Client: The target is an importin N-terminal domain-containing protein from Viridiplantae: MESLAQLEALCERLYNSQNSIERAHAERTLKCFLTNADYISQCQYILDNASSPYALMMASSSLLKQVTDQSLPLQLRLDIRNILVACR

The starting nanobody, numbered sequentially, is: QVQLQESGGGLVQAGGSLRLSCAASGSSISDYELGWYRQAPGKQRELVAHSVSENLTVYADSVKGRFTISRDNAKNTVYLQMNSLKPEDTAVYYCNAMDLYSYLGGEMYWGQGTQVTVSS

Co-folded model of the target and the binder:
Amino acid sequence: MESLAQLEALCERLYNSQNSIERAHAERTLKCFLTNADYISQCQYILDNASSPYALMMASSSLLKQVTDQSLPLQLRLDIRNILVACR
Amino acid sequence: QVQLQESGGGLVQAGGSLRLSCAASGSSISDYELGWYRQAPGKQRELVAHSVSENLTVYADSVKGRFTISRDNAKNTVYLQMNSLKPEDTAVYYCNAMDLYSYLGGEMYWGQGTQVTVSS
């Protein structure tokens, strides 16, 4: 996991930067971190530990989109749904 | 594609309440994540509230417990209920909609803003 502070800064740029190049860079960087086998654990860690609302937005939105992706195994989709139910 | 228009801003005393409305046209709000941002003079715009879905919301720490985002799909409208207002809440408030089809990011749509002024 990249440091939480680095992740929070990327999420703020993703949602709140007025510079489209900066937003696109943040999106690409975050996609690299969130496409590996630890994706759900990383998002849960963010939900449990981040103080930045932008990081909470990113993790919640990412998990919600995964829950609707029927190409994923059913048990994985249920596990994600349980994480989102517990989300603040 | 979606067009957003805020209303309900105004002048209110500290401790008071206001409800902001954001009317959407061109698309259904059910297809979007929805949010409210604010920008005070001389400061960066900041998130206030974000609704990932009807039951999944995120708030800035400074407004938790005082502000509530909500949706009315039948009226295609998003609300921000603001209670226990403080002078620090003075800002232009912007409604935001984000496309649901992308894992990260997507097209963002913004309203024109409505002024909220909280007097001490």

Consultant: Every structure and outcome here is computed, not measured.

Client: How is V52Y predicted to change binding?

Consultant: It erodes predicted binding severely. V52, in the binder's CDR2, rests against target S60, S61 and L64, and with tyrosine there the complex cannot be modelled reliably. The ring is probably too bulky for that spot. The starting design remains the reference.

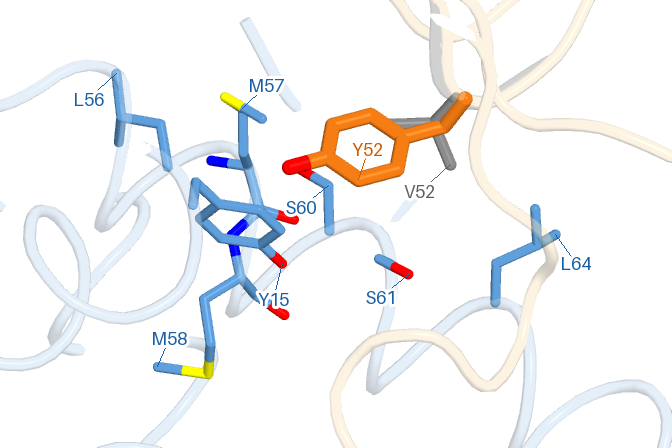
V52Y laid onto the earlier pose near target S60, S61 and L64, with the old side chain gray, the new one orange and target residues blue. Only one of the repeated predictions is pictured each time, with dashes for its possible hydrogen bonds; the text follows the consensus of the predictions, so the two can differ.

Client: Is E33N with V58A and L104Q predicted to improve on the reference?

Consultant: No, it is a large step backward. In the reference, CDR1's E33 hydrogen-bonds to target S61, CDR2's V58 meets target P53, L56 and M57, and CDR3's L104 meets target L30, K31, L34 and M58. The variant finds no dependable pose. Lost hydrophobic surface may matter, but no single substitution can be blamed.

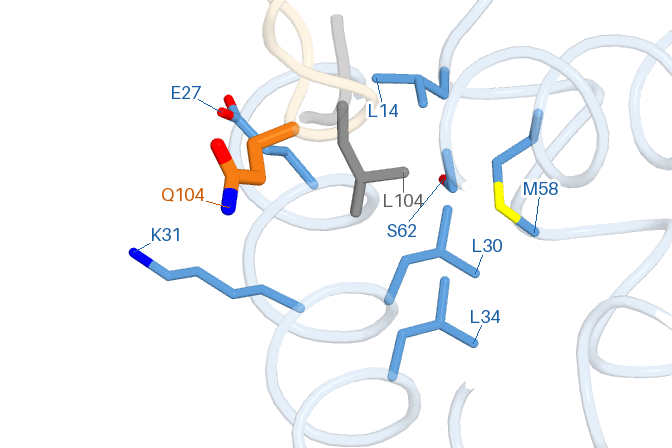
L104Q near target L30, K31, L34 and M58.

Client: Do H50W, Y59M and L104T together make a stronger or weaker binder?

Consultant: Neither; it is predicted to bind equivalently. In CDR2, W50 adds target Y15 to histidine's contact with M57, while M59 gives up a marginal touch on target P53. T104 loses leucine's contacts. The pose shifts, and the binder's framework Y37 gains a hydrogen bond to the target's Y15 backbone. Gains and losses may cancel, and the reference stays.

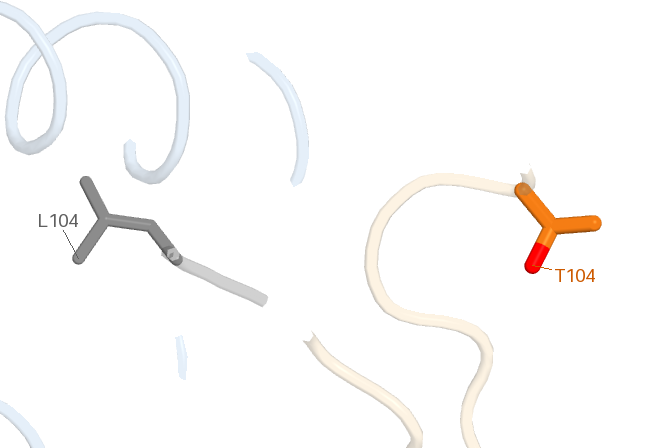
L104T, with the old binder laid onto the new pose and no target residue near enough to draw.

Client: Does Y103P strengthen or weaken the complex?

Consultant: It does neither in the prediction. The backbone of CDR3's Y103 hydrogen-bonds to target K65, whereas proline only grazes E27, K31 and K65. Both the aromatic ring and that bond seem dispensable, though the substitution earns no place.

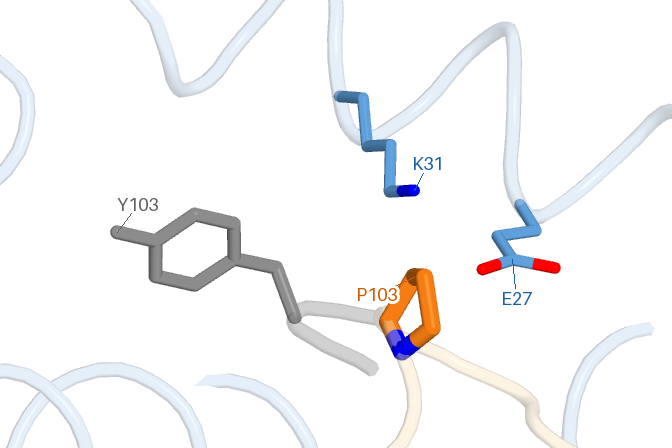
Y103P near target E27 and K31, with the old binder laid onto the new pose.

Client: What do E33Y, S53D and L104F do to binding?

Consultant: They erode predicted binding. Y33 still touches target S61 but loses the hydrogen bond, and CDR2's D53 presses on target L64, which serine only brushed. F104 keeps leucine's partners and adds target L14, E27 and a backbone hydrogen bond to Y15. The lost S61 bond, or a charge beside a leucine, may outweigh those extra contacts.

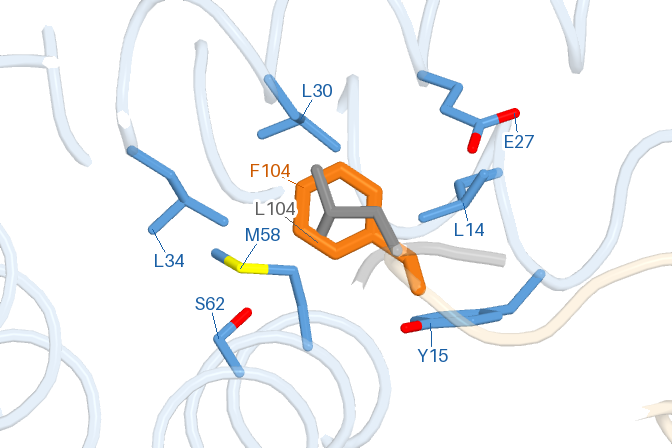
L104F among target L14, Y15, E27, L30, L34 and M58.

Client: Is H50Y with L56Q expected to be an improvement?

Consultant: No, it falls far behind. The reference's H50 lies against target M57, and its L56, also in CDR2, against target S60. No credible pose emerges for the variant, so the contacts cannot say which substitution is responsible.

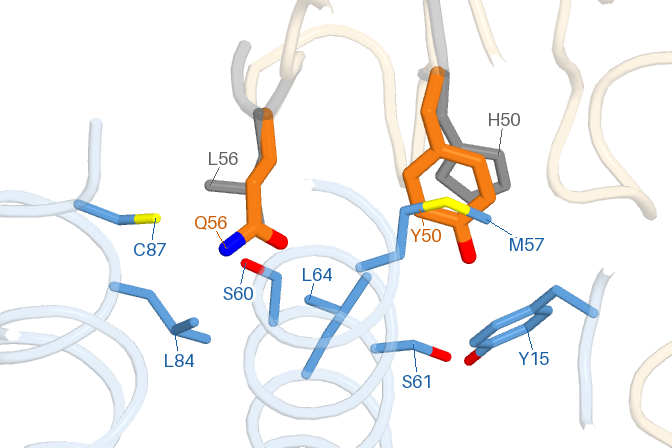
L56Q and H50Y laid onto the earlier pose near target Y15, M57, S60 and L64.

Client: Which describes G105V, stronger or weaker?

Consultant: A stronger binder, as modelled. CDR3's G105 hardly reaches target L14, while valine settles against both L14 and Y15, plausibly covering hydrophobic surface that glycine leaves open. The neighbouring L104 also trades target L34 for E27 and a backbone hydrogen bond to K65. This becomes the reference.

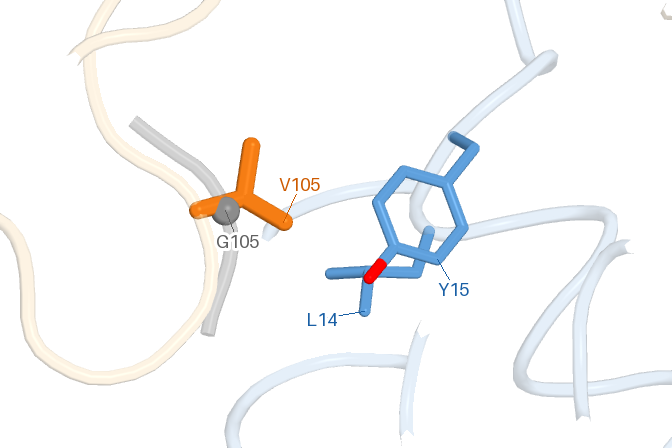
G105V beside target L14 and Y15.

Client: Does S102D strengthen or weaken the complex?

Consultant: Neither, by prediction. This CDR3 position swaps a backbone hydrogen bond to target K65 for a salt bridge to K31. Salt bridges near solvent often bring little net gain, which may apply here. S102 stays.

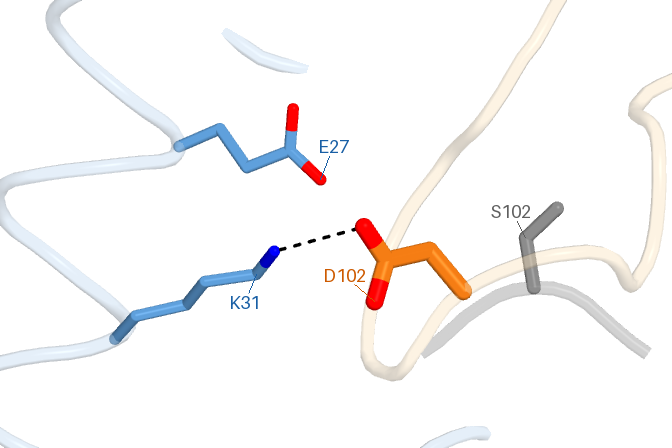
S102D near target E27 and K31.

Client: How does H50Y with L100A change binding?

Consultant: It boosts predicted binding. Y50 spans target Y15 and M57, where histidine reaches only M57, and CDR3 position 100 just skims target K65 either way. Binder Y37 gains the bond to the Y15 backbone and M108 reaches target R23, though V52, L104 and V105 lose some contact. Both substitutions enter the reference. Since Y50 is accommodated here, suspicion for the earlier collapse falls on L56Q, although the backgrounds differ.

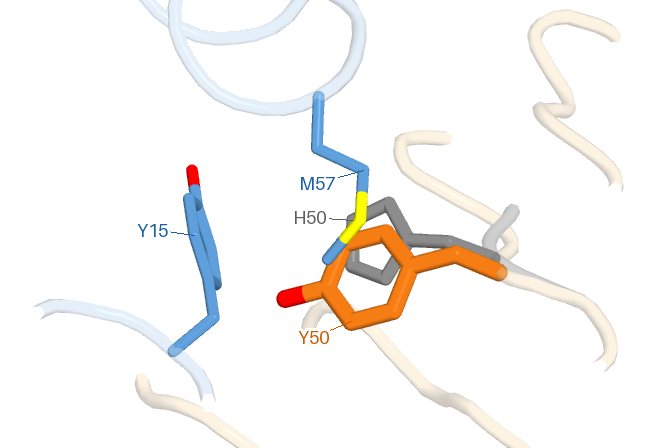
H50Y beside target Y15 and M57.

Client: Is Y50F predicted to be an improvement?

Consultant: No, a step backward. Phenylalanine keeps target M57 but loses Y15, even as binder V105 regains it. Only the hydroxyl is removed, so that group appears useful, although it has no evident hydrogen bond to the target. Y50 stays.

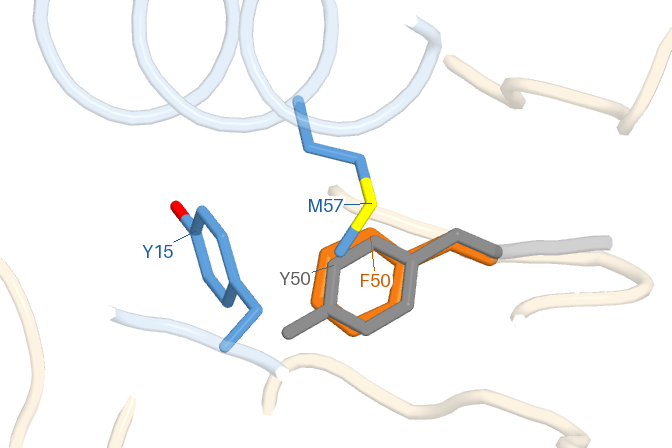
Y50F near target Y15 and M57.

Client: Is the variant with E33Q, V52T and L56Y stronger or weaker?

Consultant: Much weaker, according to the prediction. Q33 keeps the hydrogen bond to target S61, but T52 leaves S60 and S61 for L64, and Y56 leaves L64 and extends to C87 and R88. Binder Y50 also loses target Y15, and V58 loses M57. A polar residue at 52 or a bulky one at 56 may unsettle CDR2, but their effects cannot be separated.

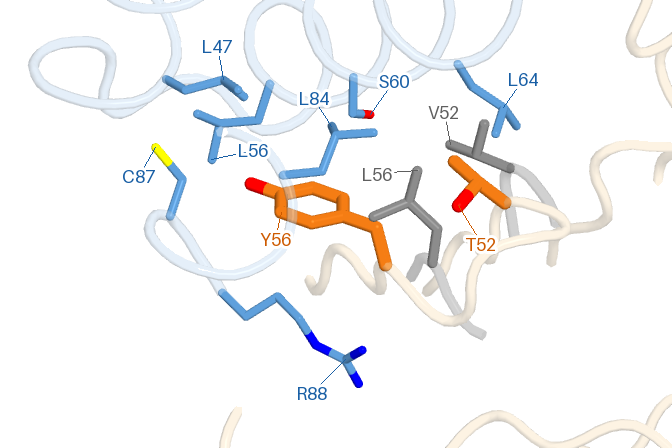
L56Y and V52T near target S60, L64, C87 and R88.

Client: Do L56I, M98N and Y103H strengthen or weaken the complex?

Consultant: They strengthen the modelled complex. I56 exchanges target S60 for L84 while keeping L64, a good match for an aliphatic side chain. In CDR3, N98 largely gives up methionine's contact with target Y15, and H103 lies against E27 where tyrosine only skimmed K65. New backbone hydrogen bonds join binder A100 to K65 and L104 to E27. The credit cannot be divided, and all three join the reference.

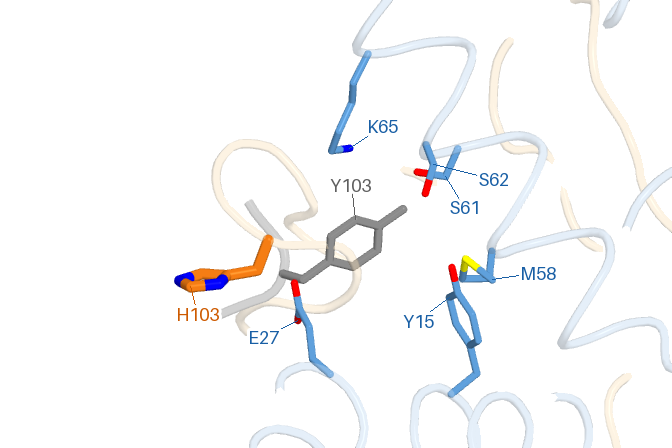
Y103H near target E27, M58, S62 and K65.

Client: What is the effect of H103G, L104P and V105G on binding?

Consultant: They leave predicted binding about as is. G103 lets go of target E27. P104 gives up leucine's contacts with E27, M58 and S62 but covers L14 and Y15, which G105 no longer engages closely. The loop's backbone now hydrogen-bonds to target R23. Proline seems to take over valine's job, and the reference is unchanged.

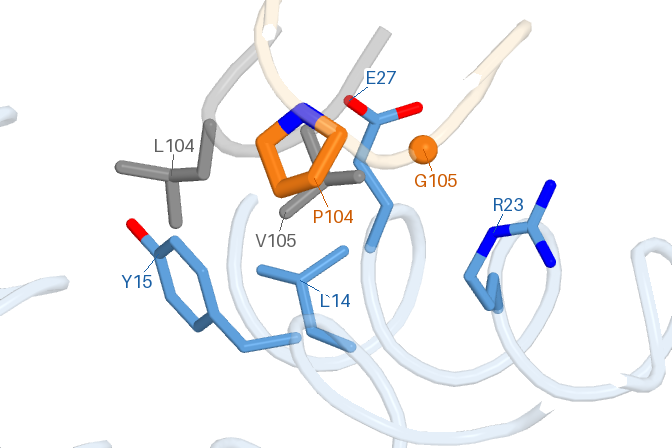
L104P and V105G near target L14, Y15, R23 and E27, with the old binder laid onto the new pose.

Client: Is V52P expected to improve on the reference?

Consultant: No, it is a major setback. Valine sits snugly on target S60 and S61, while proline only grazes S60 and L64. Binder I56 loses target L64 too, and a new salt bridge from E33 to target K65 does not compensate. Proline's constrained backbone may distort CDR2.

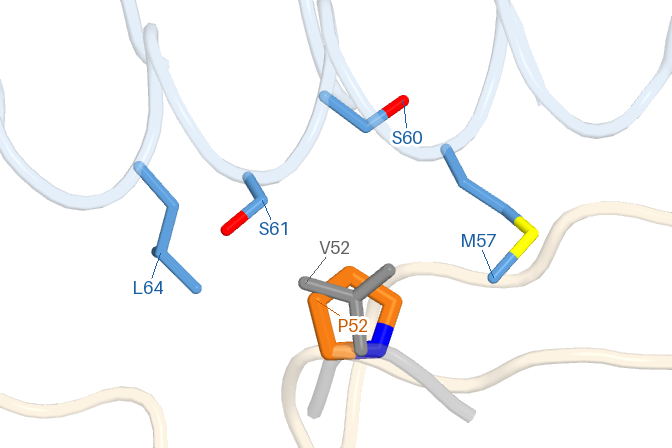
V52P near target S60, S61 and L64.

Client: Does V58I give a stronger or weaker binder?

Consultant: Neither; predicted binding is equivalent. Both side chains meet target P53, L56 and M57, so the extra carbon seems to fit without adding anything. V58 stays.

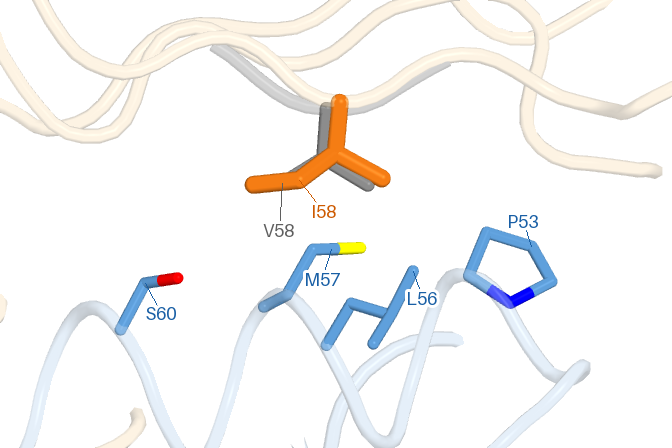
V58I against target P53, L56 and M57.

Client: Does Y50F with I56L strengthen or weaken the complex?

Consultant: It weakens it in the prediction. F50 retains both target Y15 and M57 this time, and binder L56 keeps L64 and L84 while adding S60, so these contacts do not explain the decline. Y50F is unfavorable alone, which makes the missing hydroxyl a likely contributor and leaves I56L's share uncertain.

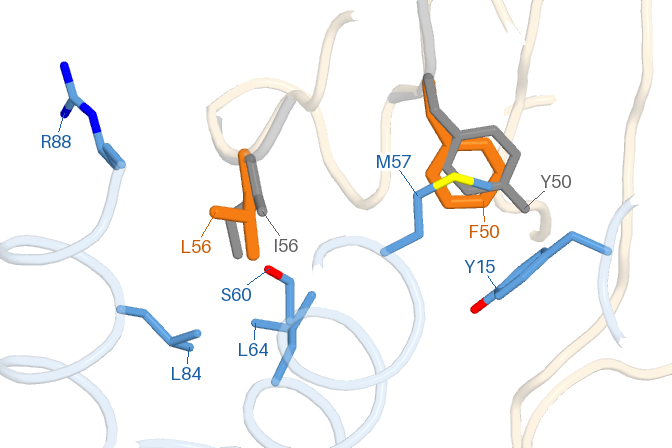
I56L and Y50F near target Y15, M57, S60, L64 and L84.

Client: Which design is best overall?

Consultant: The one carrying H50Y, L56I, M98N, L100A, Y103H and G105V. It is predicted to bind far better than the start, with a confidently modelled interface: QVQLQESGGGLVQAGGSLRLSCAASGSSISDYELGWYRQAPGKQRELVAYSVSENITVYADSVKGRFTISRDNAKNTVYLQMNSLKPEDTAVYYCNANDAYSHLVGEMYWGQGTQVTVSS

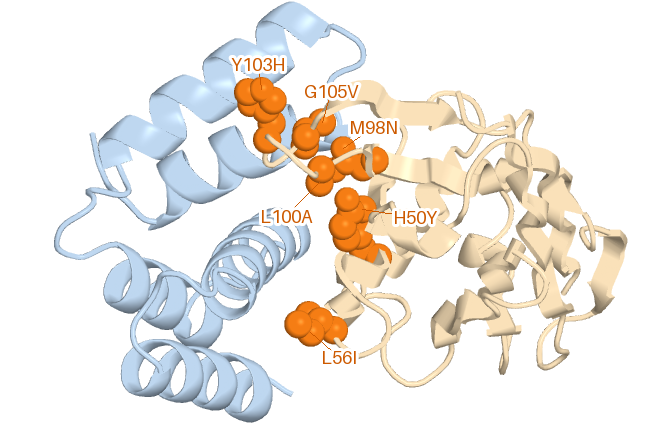
The final complex, with the target pale blue, the binder pale orange and side chains that differ from the start as orange spheres.

Client: What does this target want from a binder?

Consultant: The predictions favor close-fitting, mostly hydrophobic CDR2 side chains: valine at 52 against target S60 and S61, an aliphatic residue such as isoleucine at 56 against L64 and L84, and valine or isoleucine at 58 against P53, L56 and M57. Position 50, over target Y15 and M57, prefers tyrosine to phenylalanine.

They also favor hydrophobic cover for target L14 and Y15, supplied by CDR3's V105, L104 and M108, while positions 102 to 104 tolerate considerable change. The best design keeps E33 bonded to target S61, and its framework Y37, R45 and L47 hold the target's Y15, N16 and the patch around Y54, though those three binder positions are never varied.

The predictions disfavor tyrosine or proline at 52 and, less certainly, glutamine or tyrosine at 56 and replacements for E33. Extra contacts or a new salt bridge alone do not ensure better predicted binding.